Q: The target is a YmaF family protein from Bacillota, with this sequence: MYTKVKSDPAHNHGSVTHTSCEQGHVHQCLDVTGPAVPTSGGSHSHHSEGWVLYEDGHSHYYKAISGPALPINNNYHVHNWDFYTTMDAGHRHRISGPDMPAYGV

The starting antibody Fv, numbered sequentially along its heavy (HC) and light (LC) chains, is: VH: EVQLVESGGGLVQPGGSLRLSCAASGFTFSNSFIHWVRQAPGKGLEWVASIYPGYGPTSYADSVKGRFTISADTSKNTAYLQMNSLRAEDTAVYYCAREDFDQRLGDGKNALDYWGQGTLVTVSS VL: DIQMTQSPSSLSASVGDRVTITCRASQSVRRNFLAWYQQKPGKAPKLLIYSASNLQSGVPSRFSGSRSGTDFTLTISSLQPEDFATYYCQQYLSFSVFTFGQGTKVELK

Computed backbone of the complex, before any changes:
Amino acid sequence: MYTKVKSDPAHNHGSVTHTSCEQGHVHQCLDVTGPAVPTSGGSHSHHSEGWVLYEDGHSHYYKAISGPALPINNNYHVHNWDFYTTMDAGHRHRISGPDMPAYGV
Amino acid sequence: EVQLVESGGGLVQPGGSLRLSCAASGFTFSNSFIHWVRQAPGKGLEWVASIYPGYGPTSYADSVKGRFTISADTSKNTAYLQMNSLRAEDTAVYYCAREDFDQRLGDGKNALDYWGQGTLVTVSS
Amino acid sequence: DIQMTQSPSSLSASVGDRVTITCRASQSVRRNFLAWYQQKPGKAPKLLIYSASNLQSGVPSRFSGSRSGTDFTLTISSLQPEDFATYYCQQYLSFSVFTFGQGTKVELK
């Protein structure tokens, strides 16, 4: 068991979401972020990269950084995301919104 | 025109500290990664650290982790490398470089498209 | 850390020669995120190729990049006098974390 008196535990966030609808379709996006990375404001953020699920015969890659931690209840927090995928098959998709809550600061 | 200008290099004794600056202009500083890459005399390139000034997350090479701190001031369009506990093997020309990264556009190259001129850091007893 | 093995470490060539430089990743690179740089003495490196094969704006078309498995290749189809320099490959290891090959010096024969 990993426990520290003053520091947040190591963590990441999951997400299950869909892209914006472009050219008549969406892609499902299932993601687990990288670990917490300190930010200049005393908060943290997460990195994420990967592929959306194939739809309509193609996929898109993404590389993104979350916003800072947004506290919710009982030492849980979320991060907001707002980014576009790569241009593939003549289009790209937006992914935005919060990830799943994680415990810690 | 994109410009990156390093400053703050010099001669320092082992165990000493220096702070390097990278002044940026000609692009949206908060929508990029700023990297430090060093090159020891007669040697190859070694990646050192990166920061995304917009949110401030950082990454470090294992060789400098715990001794170097990268930071940025978006109001001054300037990145910094605070180097502590310096060693002889830290002697190098230090370059700052840009990775163009705007996630609202989705167009990353995962490469360093603009570089500064470099600033020399010499660590000798 | 993933290490790039770049070969050769140096080569001699004449103007007009076809020059080939190889970087080998120690692990499979599935995303084609490899870049090539040119560096002349006393100057900063200059980006030539990104994502294995994409030519950076302003770089002459005699430069090209390709991939076969873990081997990445930079080719200069017809060497020009301004191409005598040291060339480095660079791999994207993880989110904005890079590593470089050891370099290849291209010298006039």

A: All structures and binding effects here are computational predictions, not laboratory measurements.

Q: In the first round, what consequence does HC E99R have for binding?

A: Predicted binding becomes far weaker. HC Glu99 in CDR-H3 forms a salt bridge with target Lys63, whereas the arginine variant cannot be placed reliably on the target. Putting a positive charge beside that lysine probably turns attraction into repulsion.

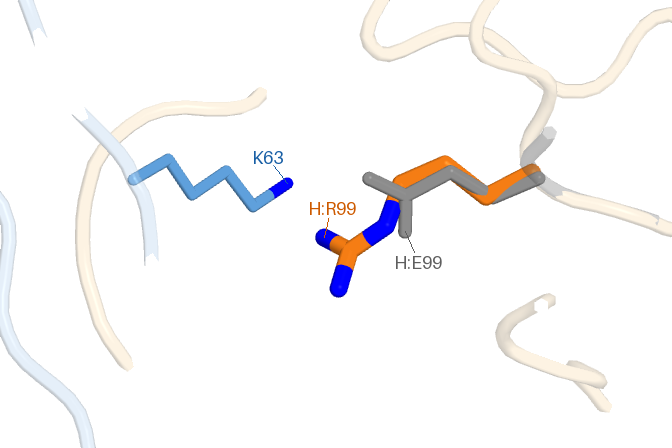
HC E99R laid onto the earlier pose near target Lys63, with the old side chain gray, the new one orange and target residues blue. Here and below, any dashes link polar atoms that lie close in one sampled model; the discussion ignores those that don't recur across predictions.

Q: If HC G108H were adopted, would it be worth keeping?

A: Yes, predicted binding improves, and this becomes the working design. The CDR-H3 glycine makes no lasting contact, while histidine rests against target Lys63 and HC Asp107 now reaches target Thr86. The added packing seems to outweigh lost hydrogen bonds to target Asp82 and Arg92.

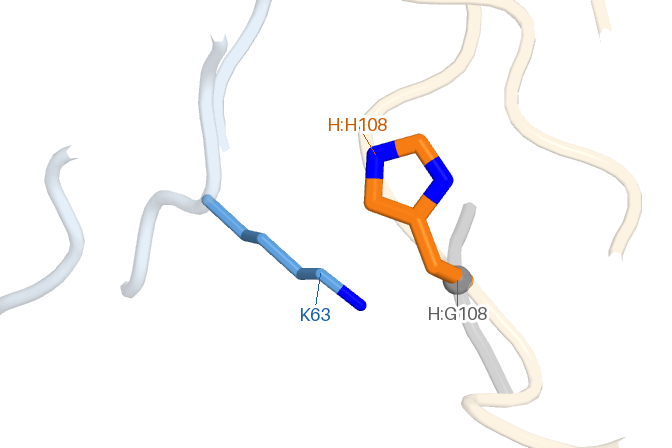
HC G108H beside target Lys63.

Q: Does HC Y55N improve complementarity at the interface?

A: Yes, modelled binding improves, so it joins the working design. The CDR-H2 tyrosine leans on target Pro68; asparagine instead hydrogen-bonds to the backbone of target Gly41, and HC Pro57 settles against target His47. A small polar side chain may fit this spot better.

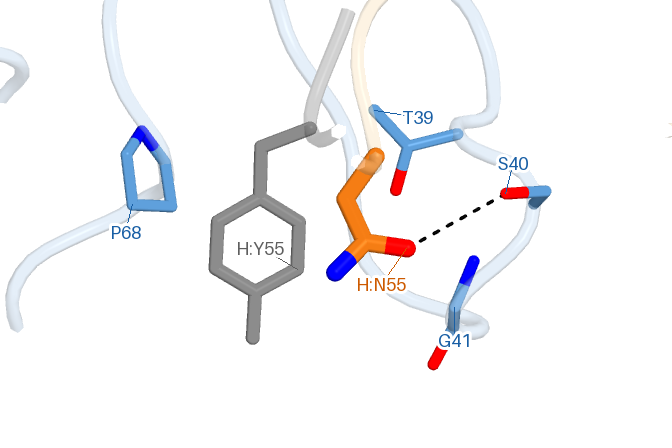
HC Y55N with target Thr39, Ser40, Gly41 and Pro68.

Q: What does LC S94R do to binding?

A: Predicted binding is about the same, so the serine stays. In CDR-L3 it has no steady partner, whereas arginine lies along target Glu49 and hydrogen-bonds to its backbone. These new contacts bring no clear benefit.

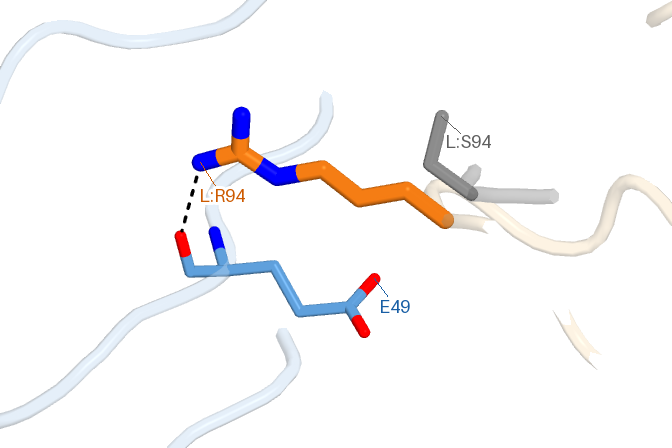
LC S94R beside target Glu49.

Q: Would HC D107T be worth keeping?

A: No, computed binding declines sharply. This CDR-H3 aspartate forms a salt bridge with target Arg92 and a hydrogen bond to the target's Met87 backbone. Threonine only lies against target Tyr61 and Thr86, so losing those polar anchors is the likely cost.

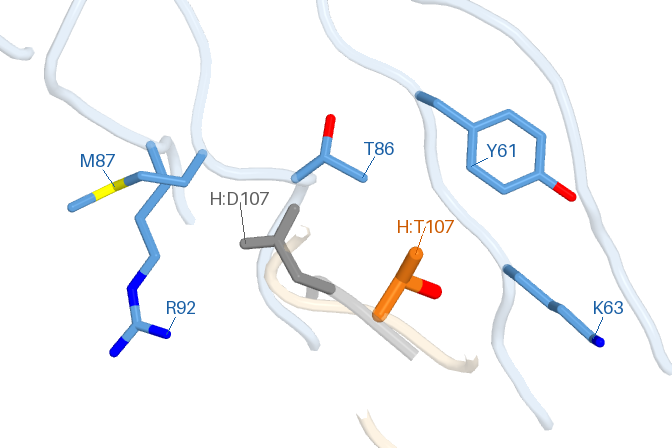
HC D107T with target Tyr61, Thr86, Met87 and Arg92.

Q: Does HC Y52K give a better fit?

A: No, predicted binding worsens. Both side chains reach from CDR-H2 to target Ile65, but a flexible, charged lysine probably covers that hydrophobic residue less well than a ring does. HC Thr58 also loses its backbone bond to target Pro38.

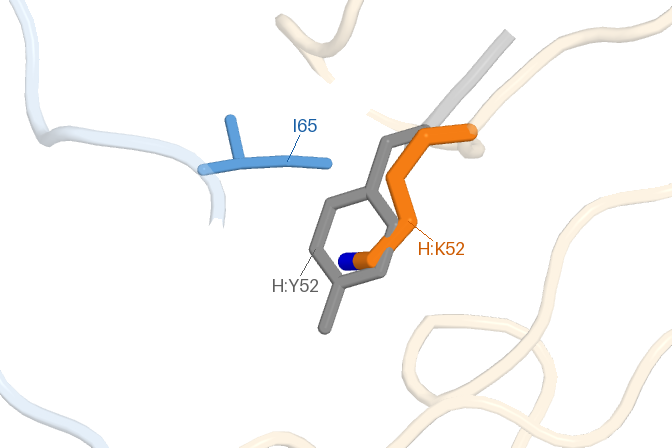
HC Y52K beside target Ile65.

Q: What follows from HC F101L together with LC R30T/Y92L/F95W?

A: Predicted binding becomes far weaker, with no dependable pose. In the working design, HC Phe101 covers target Lys63, Ala64 and Ile65; LC Tyr92 meets target Glu49 and Lys63; and LC Phe95 covers target His47, Ser48 and Glu49. LC Arg30 has no steady contact. Reshaping so much aromatic surface may spoil the fit, but no single substitution can be blamed.

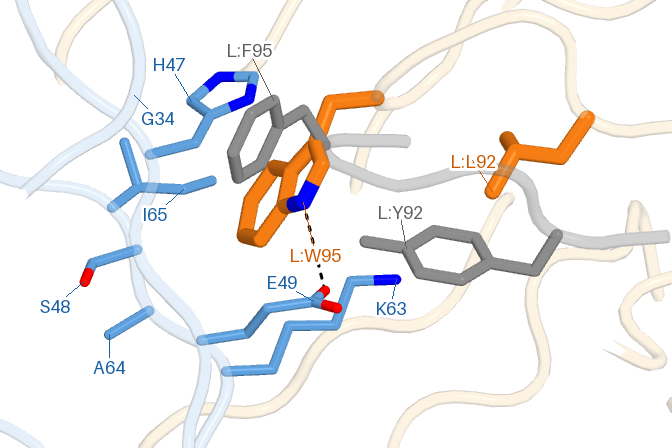
LC Y92L/F95W with target His47, Ser48, Glu49 and Lys63.

Q: If HC Q103D were adopted, would it help?

A: No, modelled binding drops steeply. The CDR-H3 glutamine hydrogen-bonds to the backbone of target Ile65 and rests on target Phe83. Aspartate keeps only the backbone pairing with target Tyr84, probably because it is shorter and lacks the amide's hydrogen-bond donor.

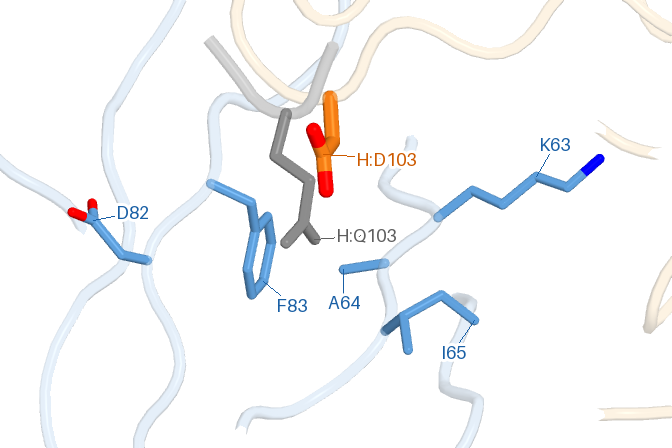
HC Q103D with target Ile65, Asp82 and Phe83.

Q: Does HC T58D improve complementarity?

A: No, predicted binding worsens. The CDR-H2 threonine bonds to the backbone of target Pro38 through both its own backbone and its hydroxyl. Aspartate holds no steady contact, and HC Asn55 lets go of target Gly41, suggesting that the loop loosens.

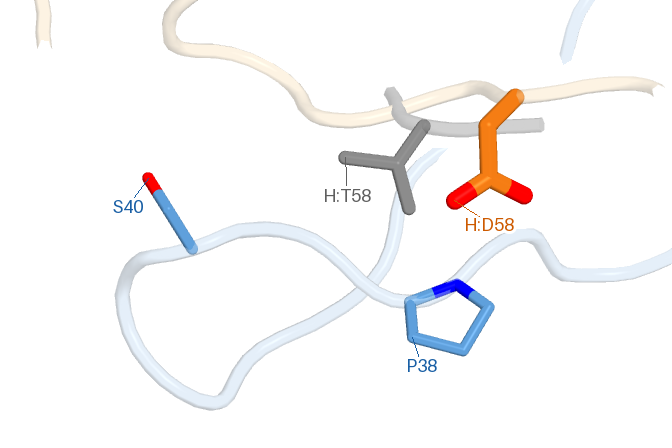
HC T58D with target Pro38 and Ser40.

Q: What is the effect of HC P57Y/R104G with LC R31Y/Y92S?

A: Computed binding becomes weaker, and the pose moves. HC Tyr57 keeps proline's contacts with target Val37 and His47 but not Ile65, and HC Gly104 trades packing against target Tyr84 for a backbone bond. LC Tyr31 adds target Thr86 and Asp88, while LC Ser92 bonds to target Lys63 but gives up Glu49. Their separate effects are unresolved.

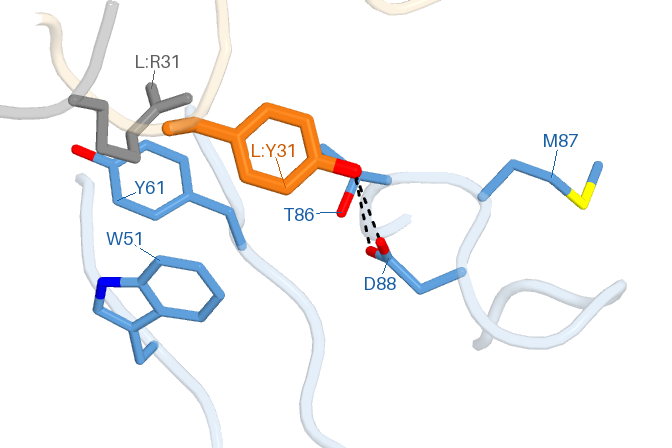
LC R31Y with target Trp51, Tyr61, Thr86 and Asp88.

Q: Would HC G106Y be worth adopting?

A: No, predicted binding declines greatly. The CDR-H3 glycine only grazes target Tyr84, Thr85, Thr86 and Arg92. Tyrosine lies against target Lys63, the pose shifts, and HC Asp107 loses its contact with target Thr86 and its bond to Met87. The loop may need glycine's small size or flexibility.

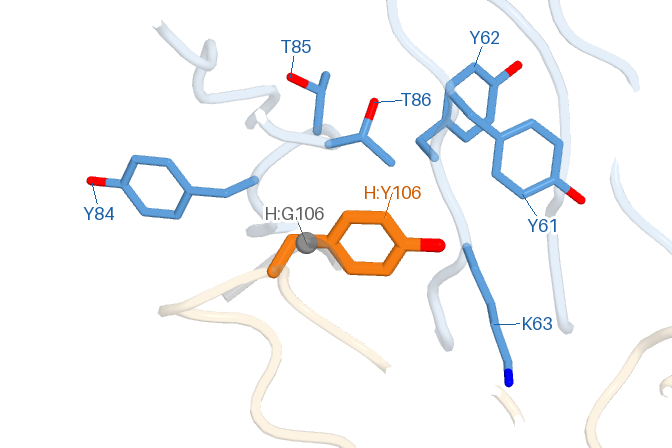
HC G106Y with target Lys63, Tyr84, Thr85 and Thr86.

Q: Does HC E99D/L105N/N110F with LC S96G improve the fit?

A: No, modelled binding is much worse. HC Asp99 keeps the salt bridge to target Lys63, and HC Asn105 gains a backbone bond to target Arg92. HC Phe110 replaces a hydrogen bond to target Lys63 with packing across Tyr61, Lys63 and Thr86, while LC Gly96 loses a faint contact with that lysine. HC Thr58 and Asp107 lose hydrogen bonds, but the contacts single out no cause.

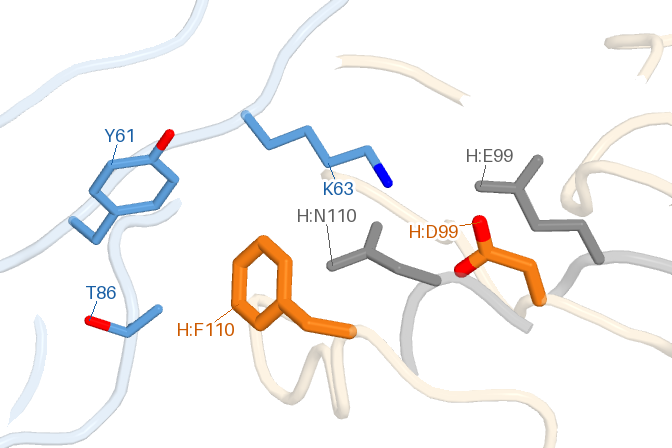
HC E99D/N110F with target Tyr61, Lys63 and Thr86.

Q: What consequence does LC F95N have?

A: Predicted binding becomes far weaker, and no reliable pose emerges. The CDR-L3 phenylalanine spreads over target His47, Ser48 and Glu49, a broad contact that a small polar asparagine probably cannot replace.

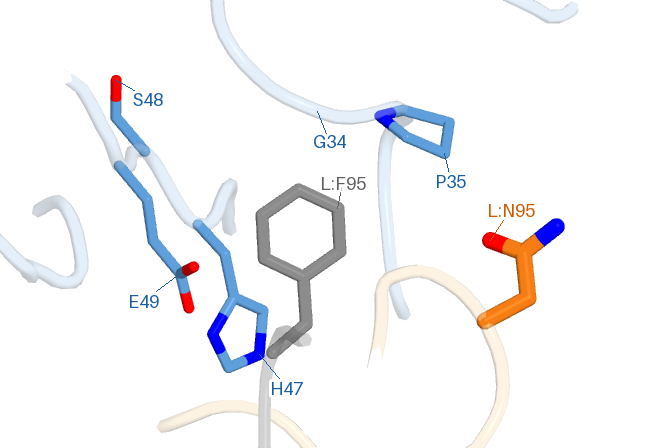
LC F95N laid onto the earlier pose near target His47, Ser48 and Glu49.

Q: If HC P57F/N110F and LC F33I/S94R were adopted together, would they be worth keeping?

A: Yes, predicted binding improves, and all four enter the working design in a shifted pose. HC Phe57 covers target Val37 and His47, leaving Ile65, and HC Phe110 again spans target Tyr61, Lys63 and Thr86. LC Ile33 in CDR-L1 keeps target Tyr61 and adds Trp51. LC Arg94 now forms a salt bridge with target Asp31 and hydrogen bonds to Val32, Ser48 and Glu49. HC Asn55 leaves target Gly41, and HC Thr58 loses its backbone pairing with target Pro38.

The credit belongs to the combination, since LC S94R alone changes little and HC N110F also appears in a much weaker variant.

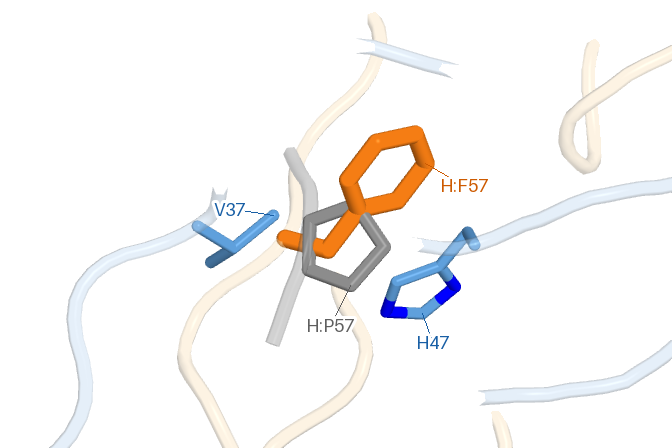
HC P57F with target Val37 and His47, the old binder laid onto the new pose.

Q: Does LC Y92D improve complementarity?

A: No, computed binding worsens greatly. The CDR-L3 tyrosine hydrogen-bonds to target Glu49 and Lys63 and lies against Glu49 and Tyr61. Aspartate gains a salt bridge to the lysine but gives up that packing, and its charge may be unwelcome near the glutamate. HC Phe33 and Tyr52 also lose target His47.

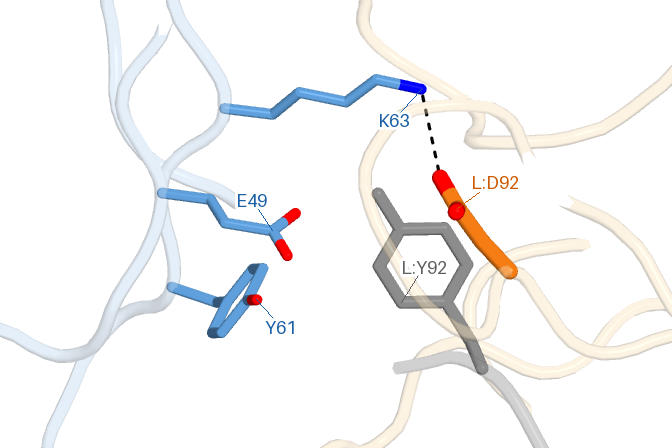
LC Y92D with target Glu49, Tyr61 and Lys63.

Q: What does LC Y92S do to binding?

A: Predicted binding becomes weaker, though less so than with aspartate. Serine keeps none of the tyrosine's contacts, and LC Phe95 slips off target Glu49. Together, these rounds suggest that the ring's reach matters and that a negative charge adds a further penalty.

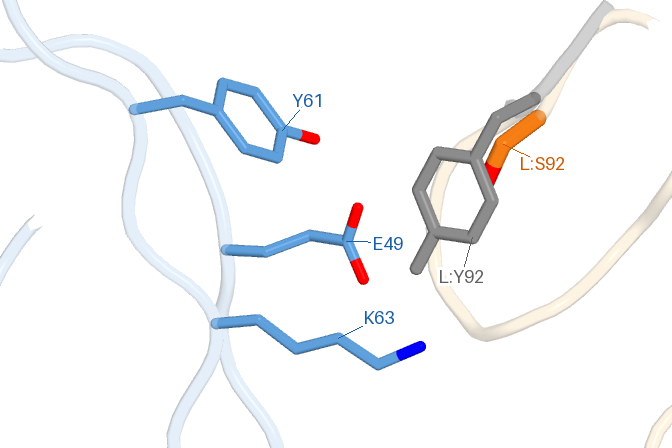
LC Y92S with target Glu49, Tyr61 and Lys63.

Q: Would LC R31K be worth keeping?

A: Not especially; modelled binding barely changes, so arginine stays. It reaches from CDR-L1 to target Trp51 and Tyr54. Lysine keeps Trp51 and adds a backbone hydrogen bond to it, but loses Tyr54, apparently an even trade.

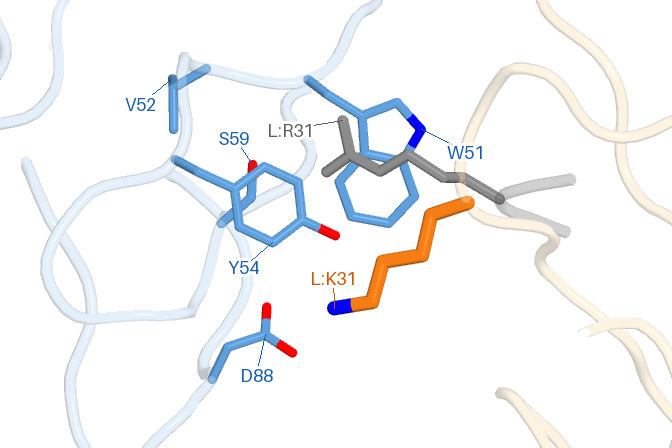
LC R31K with target Trp51 and Tyr54.

Q: Does HC N55Y/R104L/L105N/H108G improve the interface?

A: No, predicted binding is far worse. HC Asn55 by now hydrogen-bonds to target Ser45 and His47, whereas tyrosine only rests against target Thr39, Ser45 and Ile65. HC Leu104, like arginine, just brushes target Tyr84; HC Asn105 loses the backbone bond to target Arg92; and HC Gly108 gives up a light contact with target Lys63. Undoing two earlier gains plausibly contributes, though this round cannot apportion the loss.

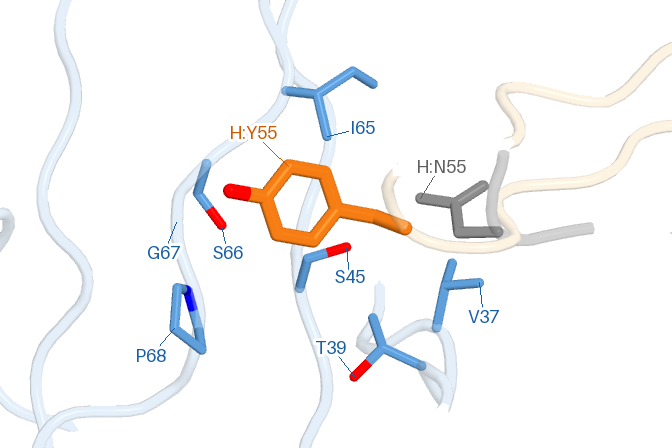
HC N55Y with target Val37, Thr39, Ser45 and Ile65.

Q: Which design comes out best overall?

A: The one carrying HC Y55N/P57F/G108H/N110F and LC F33I/S94R, which is predicted to bind far better than the start, with a confidently modelled interface: VH: EVQLVESGGGLVQPGGSLRLSCAASGFTFSNSFIHWVRQAPGKGLEWVASIYPGNGFTSYADSVKGRFTISADTSKNTAYLQMNSLRAEDTAVYYCAREDFDQRLGDHKFALDYWGQGTLVTVSS VL: DIQMTQSPSSLSASVGDRVTITCRASQSVRRNILAWYQQKPGKAPKLLIYSASNLQSGVPSRFSGSRSGTDFTLTISSLQPEDFATYYCQQYLRFSVFTFGQGTKVELK

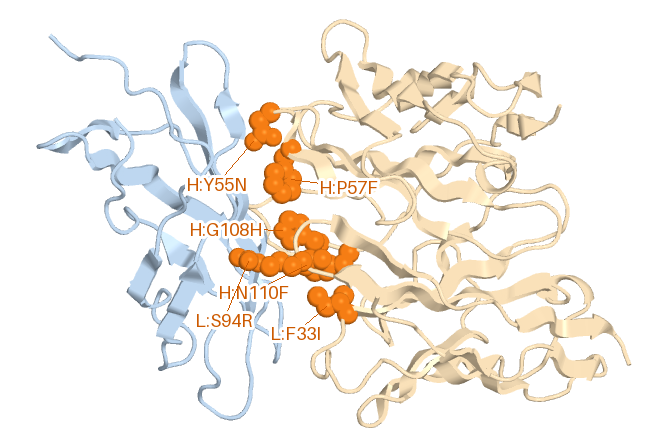
The final complex, with the target pale blue, the binder pale orange and side chains that differ from the start as orange spheres.

Q: What does this target want from a binder?

A: The predictions favor surrounding target Lys63 with an acid at HC 99 and rings at HC 101, HC 108 and LC 92. They favor aromatic cover from HC Tyr52 over target Ile65 and from LC Phe95 over target His47 to Glu49. Neutral amides suit the hydrogen-bonding positions, with HC Gln103 reaching the target's backbone and HC Asn55 meeting target Ser45 and His47.

As a set, phenylalanines at HC 57 and 110, isoleucine at LC 33 and arginine at LC 94 are also favored, engaging target Val37, Tyr61, Trp51 and Asp31. LC 31 accepts either arginine or lysine.

The predictions argue against positive charge at HC 99 or 52, aspartate at HC 103 or LC 92, and small polar replacements for LC Tyr92 or Phe95. In the earlier pose, they also disfavor bulk at HC Gly106 and the loss of HC Thr58 or Asp107. An added contact, even a salt bridge, is not expected to help if it costs the packing and hydrogen bonds around it.